# Shaping a nanobody against glutaredoxin

The target, glutaredoxin: MPAIDIYTQPGCPYCIRAVRLLTQKGVPFNEINAPHGTPERAESTSRSGGRTTVPQIFIDNTPIGGCDDLMALERAGRLDTLLGKD

The starting nanobody, numbered sequentially rather than by an antibody scheme: EVQLVESGGGLVQPGGSLRLSCTTSTSLSSLSYLGWYRQAPGKQRELVASILRSGVTLYADSMKGRFTISRDNARNTVFLEMNNLTTEDTAVYYCNAIEPLSILDDVAYWGQGTQVTVSS

This is the structural model for those sequences.
Amino acid sequence: MPAIDIYTQPGCPYCIRAVRLLTQKGVPFNEINAPHGTPERAESTSRSGGRTTVPQIFIDNTPIGGCDDLMALERAGRLDTLLGKD
Amino acid sequence: EVQLVESGGGLVQPGGSLRLSCTTSTSLSSLSYLGWYRQAPGKQRELVASILRSGVTLYADSMKGRFTISRDNARNTVFLEMNNLTTEDTAVYYCNAIEPLSILDDVAYWGQGTQVTVSS
Repeated sequence: MPAIDIYTQPGCPYCIRAVRLLTQKGVPFNEINAPHGTPERAESTSRSGGRTTVPQIFIDNTPIGGCDDLMALERAGRLDTLLGKD
Repeated sequence: EVQLVESGGGLVQPGGSLRLSCTTSTSLSSLSYLGWYRQAPGKQRELVASILRSGVTLYADSMKGRFTISRDNARNTVFLEMNNLTTEDTAVYYCNAIEPLSILDDVAYWGQGTQVTVSS
């Protein structure tokens, strides 16, 4: 089972959509609340190589990107493999 | 609206190498996904390699170690380096891109394909 981290903040539509997709996949993931100005936002920025926005998704510590990057993986049929479902 | 143009295909002997290029009409940073696929005669199109906007690379299991995907953002170009080619690598190779348009919508683009033929 891969380790999945997603950094989010309250009221973020992209975060809600990304969390919904991960939830629909039925895989365990760690949602990290990372509002502006928190240590968690700084961690997200560091781990992603400088991306300051949320969501930020990591699978086995590999930076996947944000919501649109996650959706592109789903569109391409690659997400299930990365999540260990195949 | 996004155009993808493949080049670099051709005839090569078994054990040889080729480098394919795919030039896009837009900045690579506007594309969430770039991929190389191939289709041999009578077979389904299959994934070869992908690169995400984040720089993460993904490979079909059978391609690991022989093929390398990379990109040059300044030239809007994605590359596929293919090494130790065999006749089973003979196919038309296609570039694919996914452009996000909004939170709910994206568009996929495909190039015209470039032929790779591995034959002695």

The structures and binding outcomes here are all computed predictions, with no measurements behind them.

## CDR2 and the target's strand

Trial 1 makes the swap Val56→Ile in the binder's CDR2 loop, where valine rests against Thr62 on a target strand. Does this leave the affinity of the template, meaning the best design so far, intact?

Prediction: No, affinity drops. The variant has no reliable bound position, perhaps because the longer side chain crowds the strand.

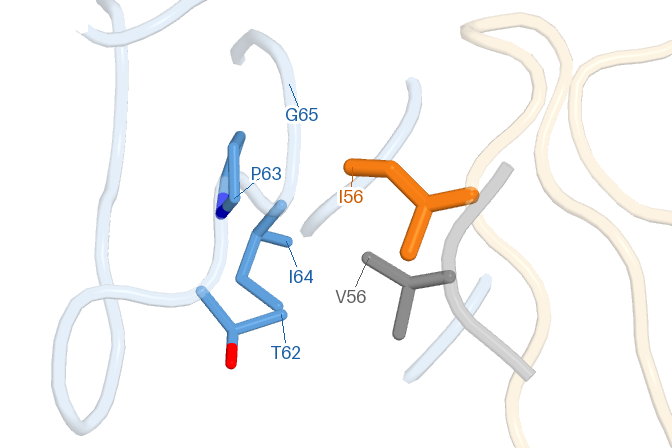
Val56→Ile near target Thr62 and Pro63, with the old side chain gray, the new one orange and target residues blue. Here and below, any dashes link polar atoms that lie close in one sampled model; the discussion ignores those that don't recur across predictions.

Trial 2 replaces the same valine beside target Thr62. Is Val56→Thr an upgrade over the template for binding?

Prediction: Yes, it's an upgrade, and Thr56 joins the template. Threonine keeps the Thr62 contact and hydrogen-bonds to the backbone of target Pro63, so it probably helps by adding a hydroxyl within valine's shape. Elsewhere, binder Tyr33, Ser54 and Ile98 gain contact with target Leu73, Pro63 and Ala76, respectively, while binder Ile103 loses a backbone hydrogen bond to target Arg17.

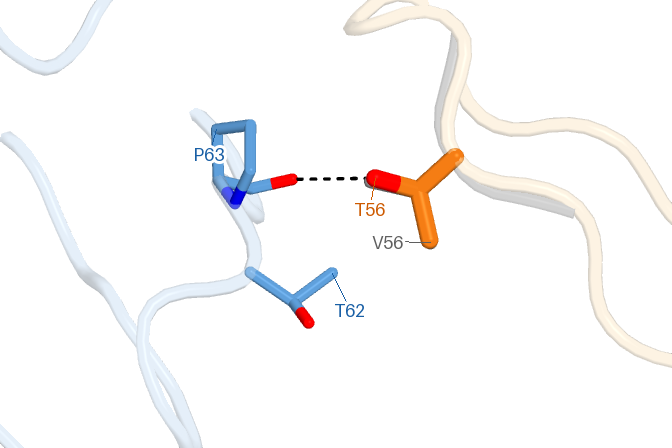
Val56→Thr beside target Thr62 and Pro63.

## CDR3 and the helical arginines

Trial 3 moves to CDR3, where Leu104 lies against target Arg17. Rank Leu104→Phe against the template: which binds more strongly?

Prediction: The variant appears stronger, and Phe104 is carried forward. It also meets Arg17, while binder Ile103 trades its packing against that arginine for the backbone hydrogen bond it had lost. A flat aromatic ring may suit the arginine better than leucine does.

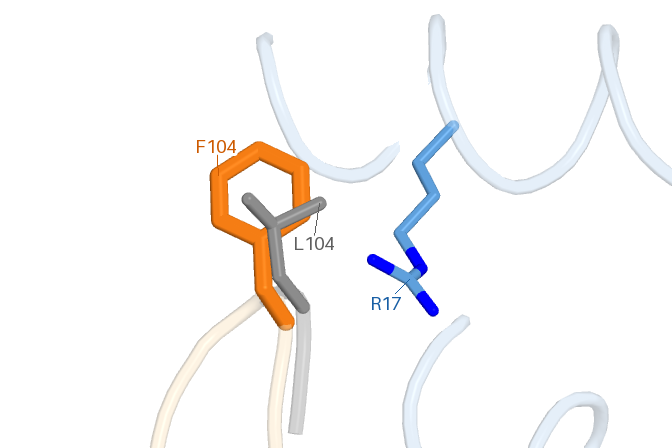
Leu104→Phe beside target Arg17.

Trial 4 concerns CDR3's Asp106, which holds target Arg75 through a salt bridge and a backbone hydrogen bond. Would you say the Asp106→Trp variant binds less or more avidly than the template?

Prediction: Far less avidly, and no dependable complex emerges. Tryptophan cannot supply the negative charge, and its bulk probably compounds the loss.

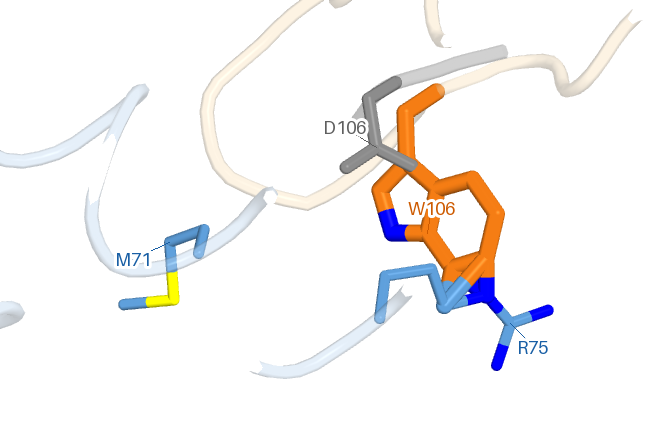
Asp106→Trp with target Met71 and Arg75.

## CDR2 around target Pro63

In trial 5, Ser54→Leu replaces a CDR2 serine that touches target Pro63 and hydrogen-bonds to its backbone. Does the binder's affinity stay intact?

Prediction: No, affinity drops. Leucine reaches target Arg51, Pro63 and Gly65 but gives up the hydrogen bond. Its long side chain may fit too awkwardly to repay that loss.

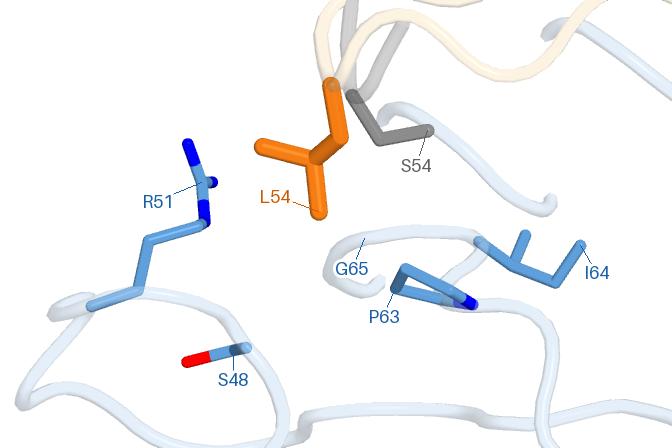
Ser54→Leu among target Arg51, Pro63, Ile64 and Gly65.

Trial 6 returns to binder Thr56, which touches target Thr62 and bonds to the Pro63 backbone. Is Thr56→Arg an upgrade over the template?

Prediction: No, it's a large downgrade, leaving the binder's placement uncertain. Arginine can donate hydrogen bonds, but it is probably too long to reproduce threonine's close approach.

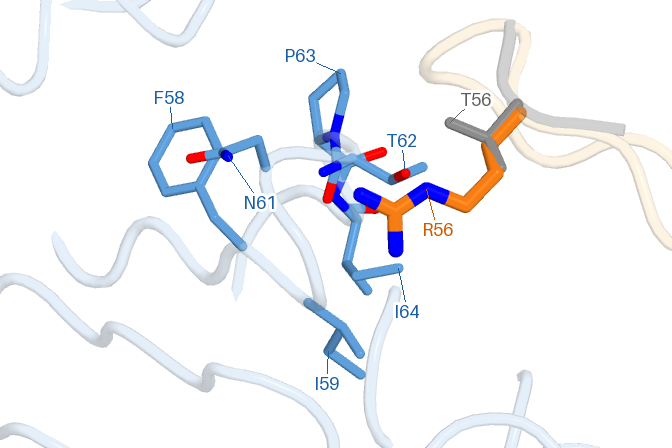
Thr56→Arg laid onto the earlier design's pose, near target Thr62, Pro63 and Ile64.

Trial 7 puts an acid in place of that threonine, again facing target Thr62 and Pro63. Rank Thr56→Glu against the template: which binds more strongly?

Prediction: The template does, by a wide margin. The variant finds no convincing fit. Charged glutamate cannot donate a hydrogen bond from its side chain, and shielding it from water against the strand is likely costly.

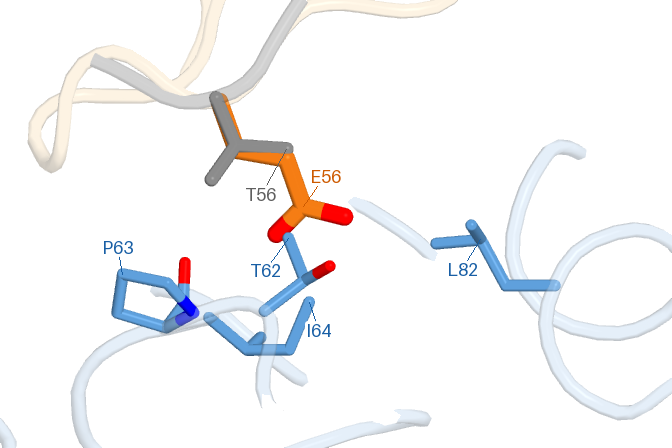
Thr56→Glu overlaid on the earlier design's pose, with target Thr62, Pro63, Ile64 and Leu82.

## CDR1 and the helical face

Trial 8 turns to Ser32 in CDR1, which sits against target Asp69. Can you tell whether the Ser32→Gly variant binds less or more avidly than the template?

Prediction: Much less avidly, with no trustworthy bound arrangement. Glycine removes the small polar side chain and frees the backbone, and either effect could unsettle the loop.

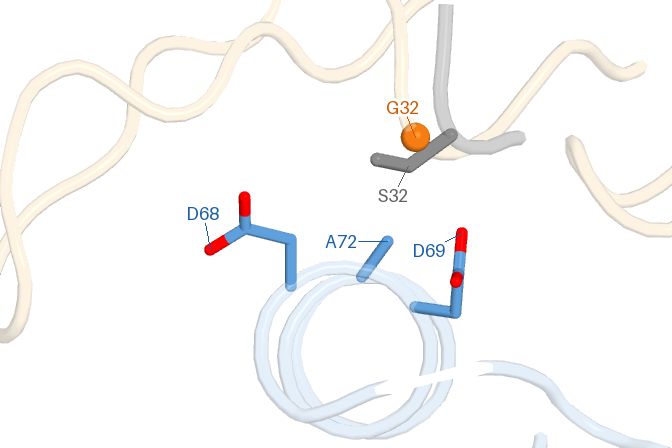
Ser32→Gly near target Asp68, Asp69 and Ala72.

Next door, binder Tyr33 lies across target Leu73, Ala76 and Arg78. Does trial 9, Tyr33→Gly, leave affinity intact?

Prediction: No, affinity falls sharply, and the binder cannot be placed with confidence. The ring probably covers a largely nonpolar patch of helix that glycine leaves bare.

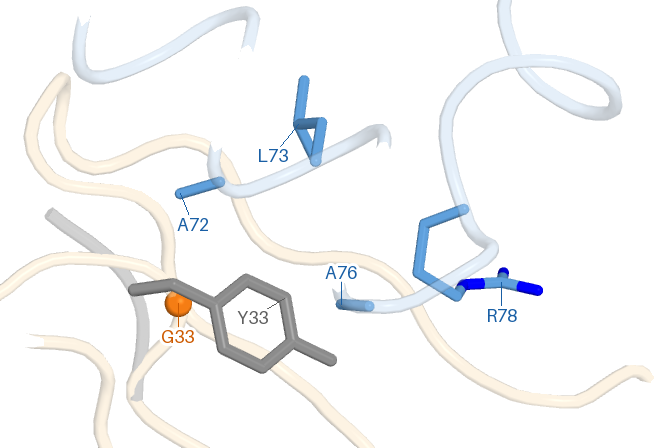
Tyr33→Gly laid onto the earlier design's pose, facing target Ala72, Leu73, Ala76 and Arg78.

## Across CDR3 and CDR2

Trial 10 enlarges CDR3's Ser102, which only grazes target Tyr14 and Asp68. Is Ser102→Tyr an upgrade for binding?

Prediction: No, it's a downgrade from the template. Tyrosine finds no lasting partner on the target. Binder Asp106 gains packing against target Arg75, but binder Ile103 loses its contact with target Pro13 and its backbone hydrogen bond to Arg17. The ring may disturb its neighbour while contributing little itself.

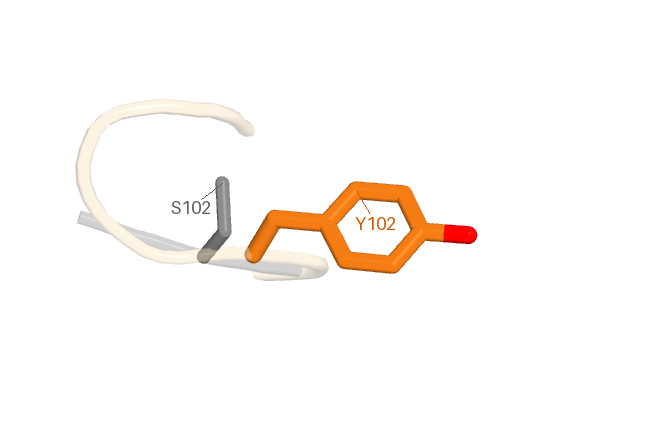
Ser102→Tyr, with no target residue near enough to draw.

Trial 11 makes the swap Thr56→Ile in CDR2, where threonine meets target Thr62 and bonds to the Pro63 backbone. Which binds more strongly, variant or template?

Prediction: The template is far stronger, and the variant's position is unresolved. Isoleucine already fares worse than valine in trial 1, and here it presumably also pays for removing the hydroxyl.

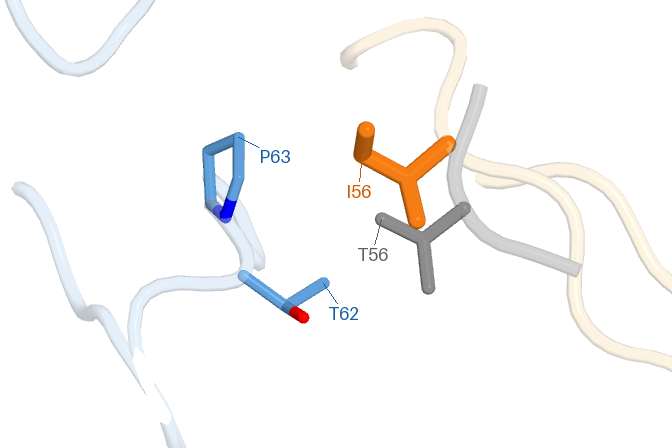
Thr56→Ile beside target Thr62 and Pro63.

Trial 12 changes CDR2's Arg53, which forms a salt bridge with target Asp69 but also lies near the positive charge of target Arg51. Does the Arg53→Ile variant bind less or more avidly than the template?

Prediction: Far less avidly, without a well-defined complex. The salt bridge seems to be worth more than any relief from repulsion between the arginines.

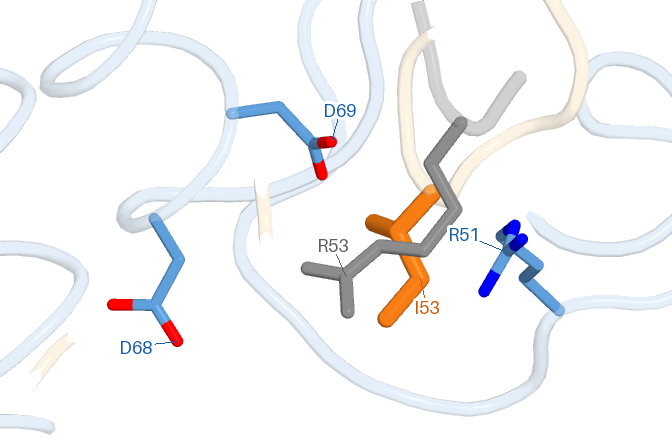
Arg53→Ile with target Arg51, Asp68 and Asp69.

In trial 13, Ile103→Phe alters a CDR3 residue that nestles against target Pro13 and Tyr14 and makes a backbone hydrogen bond to Arg17. Is affinity left intact?

Prediction: Yes, affinity is about the same, and the template keeps Ile103. Phenylalanine preserves those interactions and adds packing against Arg17, as binder Asp106 does against target Arg75. This patch apparently accepts either hydrophobic side chain, and the extra contacts bring no clear benefit.

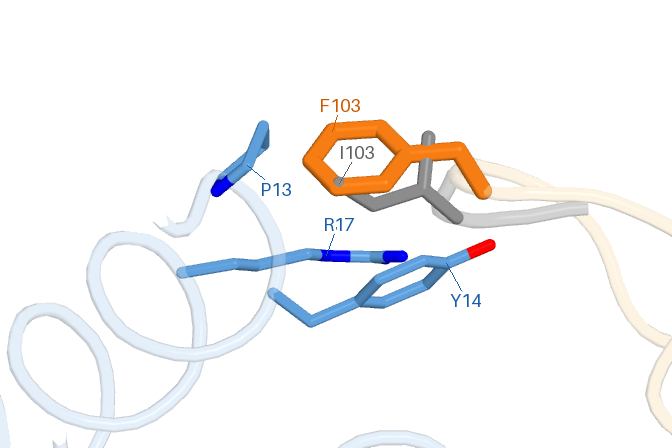
Ile103→Phe against target Pro13, Tyr14 and Arg17.

Trial 14 revisits binder Arg53, paired with target Asp69 and close to target Arg51. Is Arg53→Tyr an upgrade over the template?

Prediction: No, it's a steep downgrade, and no reliable binding geometry appears. Tyrosine offers size and a hydroxyl but no positive charge. Together with the isoleucine result, this suggests that charge is what matters here.

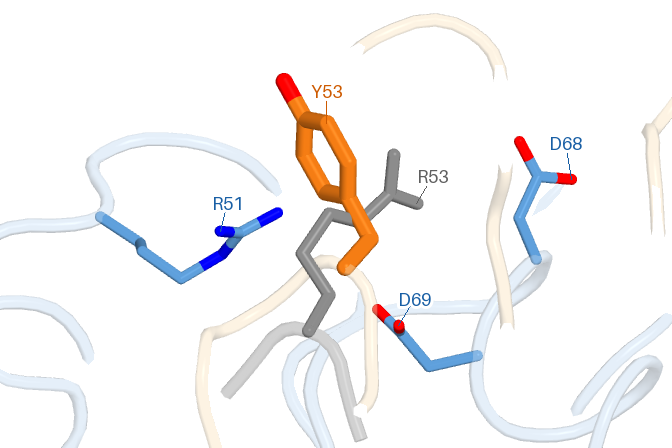
Arg53→Tyr near target Arg51, Asp68 and Asp69.

Trial 15 removes the side chain of binder Thr56, the partner of target Thr62 and the Pro63 backbone. Rank Thr56→Gly against the template: which binds more strongly?

Prediction: The template, by far. The variant has no assured place on the target. Avoiding bulk is apparently not enough, since glycine has neither a methyl group for packing nor a hydroxyl for bonding.

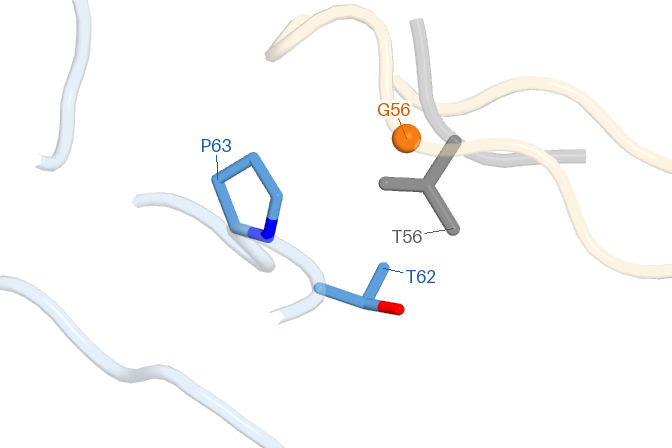
Thr56→Gly beside target Thr62 and Pro63.

Trial 16 shortens CDR3's Ile98, which presses against Ala72, Arg75 and Ala76 on a target helix. Would you expect the Ile98→Val variant to bind less or more avidly than the template?

Prediction: Much less avidly, with its placement in doubt. Valine may fall short of the small alanines, though the contacts alone do not explain so large a loss from one carbon.

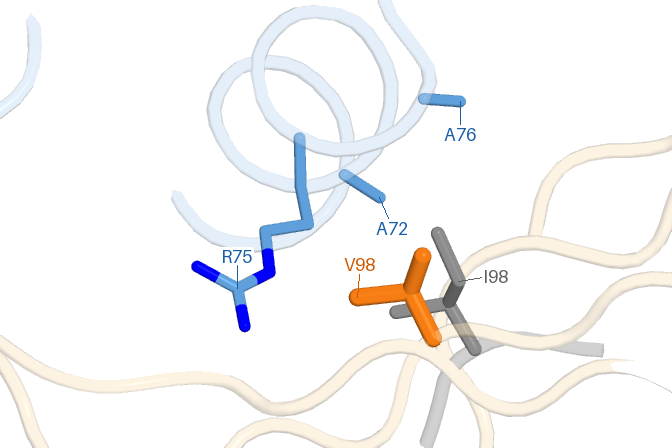
Ile98→Val facing target Ala72, Arg75 and Ala76.

Trial 17 makes the swap Ser54→Val in CDR2, where serine touches target Pro63 and hydrogen-bonds to its backbone. Does this leave affinity intact?

Prediction: No, affinity actually increases, and Val54 enters the template. The hydrogen bond is gone, but valine fits against target Arg51, Pro63 and Ile64. Leucine in trial 5 touches Gly65 instead of Ile64, so the shorter, beta-branched shape may sit more snugly on the strand's nonpolar surface.

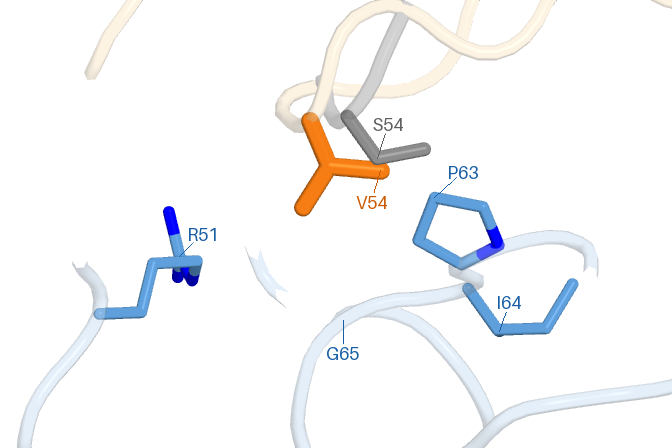
Ser54→Val among target Arg51, Pro63, Ile64 and Gly65.

## CDR1 beside target Leu73

In trial 18, the residue replaced is binder Tyr33, now resting on target Leu73 and Ala76. Is Tyr33→Asp an upgrade over the template?

Prediction: No, it's a severe downgrade, and no credible complex forms in the prediction. As with glycine, losing the ring is the likely cause, and aspartate also brings a charge to nonpolar neighbours.

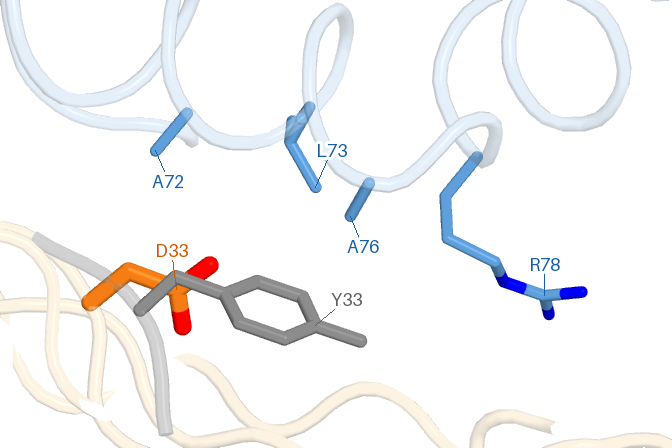
Tyr33→Asp with target Ala72, Leu73, Ala76 and Arg78.

## The whole interface

The best design carries Val56→Thr, Leu104→Phe and Ser54→Val. It is predicted to bind far better than the starting nanobody, and its interface is modelled with confidence.

Its sequence: EVQLVESGGGLVQPGGSLRLSCTTSTSLSSLSYLGWYRQAPGKQRELVASILRVGTTLYADSMKGRFTISRDNARNTVFLEMNNLTTEDTAVYYCNAIEPLSIFDDVAYWGQGTQVTVSS

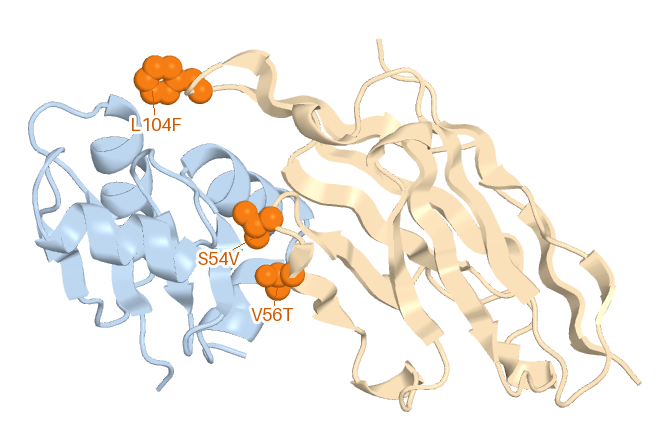
The final complex, with the target pale blue, the binder pale orange and the side chains from Ser54→Val, Val56→Thr and Leu104→Phe as orange spheres.

Along the target's strand from Thr62 to Ile64, the predictions favor compact, beta-branched side chains: valine at binder position 54 for packing, and threonine at 56 for packing plus a hydrogen bond to the target backbone.

On the helices, they favor substantial nonpolar surfaces. Binder Tyr33 covers target Leu73 and Ala76, binder Ile98 meets target Ala72, Arg75 and Ala76, and binder Phe104 lies against target Arg17. Either isoleucine or phenylalanine serves at binder position 103, beside target Pro13 and Tyr14. Binder Leu47, Leu52, Leu58 and Pro100 also make contact, but no trial tests them.

The predictions also favor keeping both salt bridges, binder Arg53 with target Asp69 and binder Asp106 with target Arg75. In the binder, they argue against neutral replacements for those charges, glycine at 32, 33 or 56, an acid at 33, longer or charged side chains at 56, leucine at 54, a shorter side chain at 98 and a bulky ring at 102.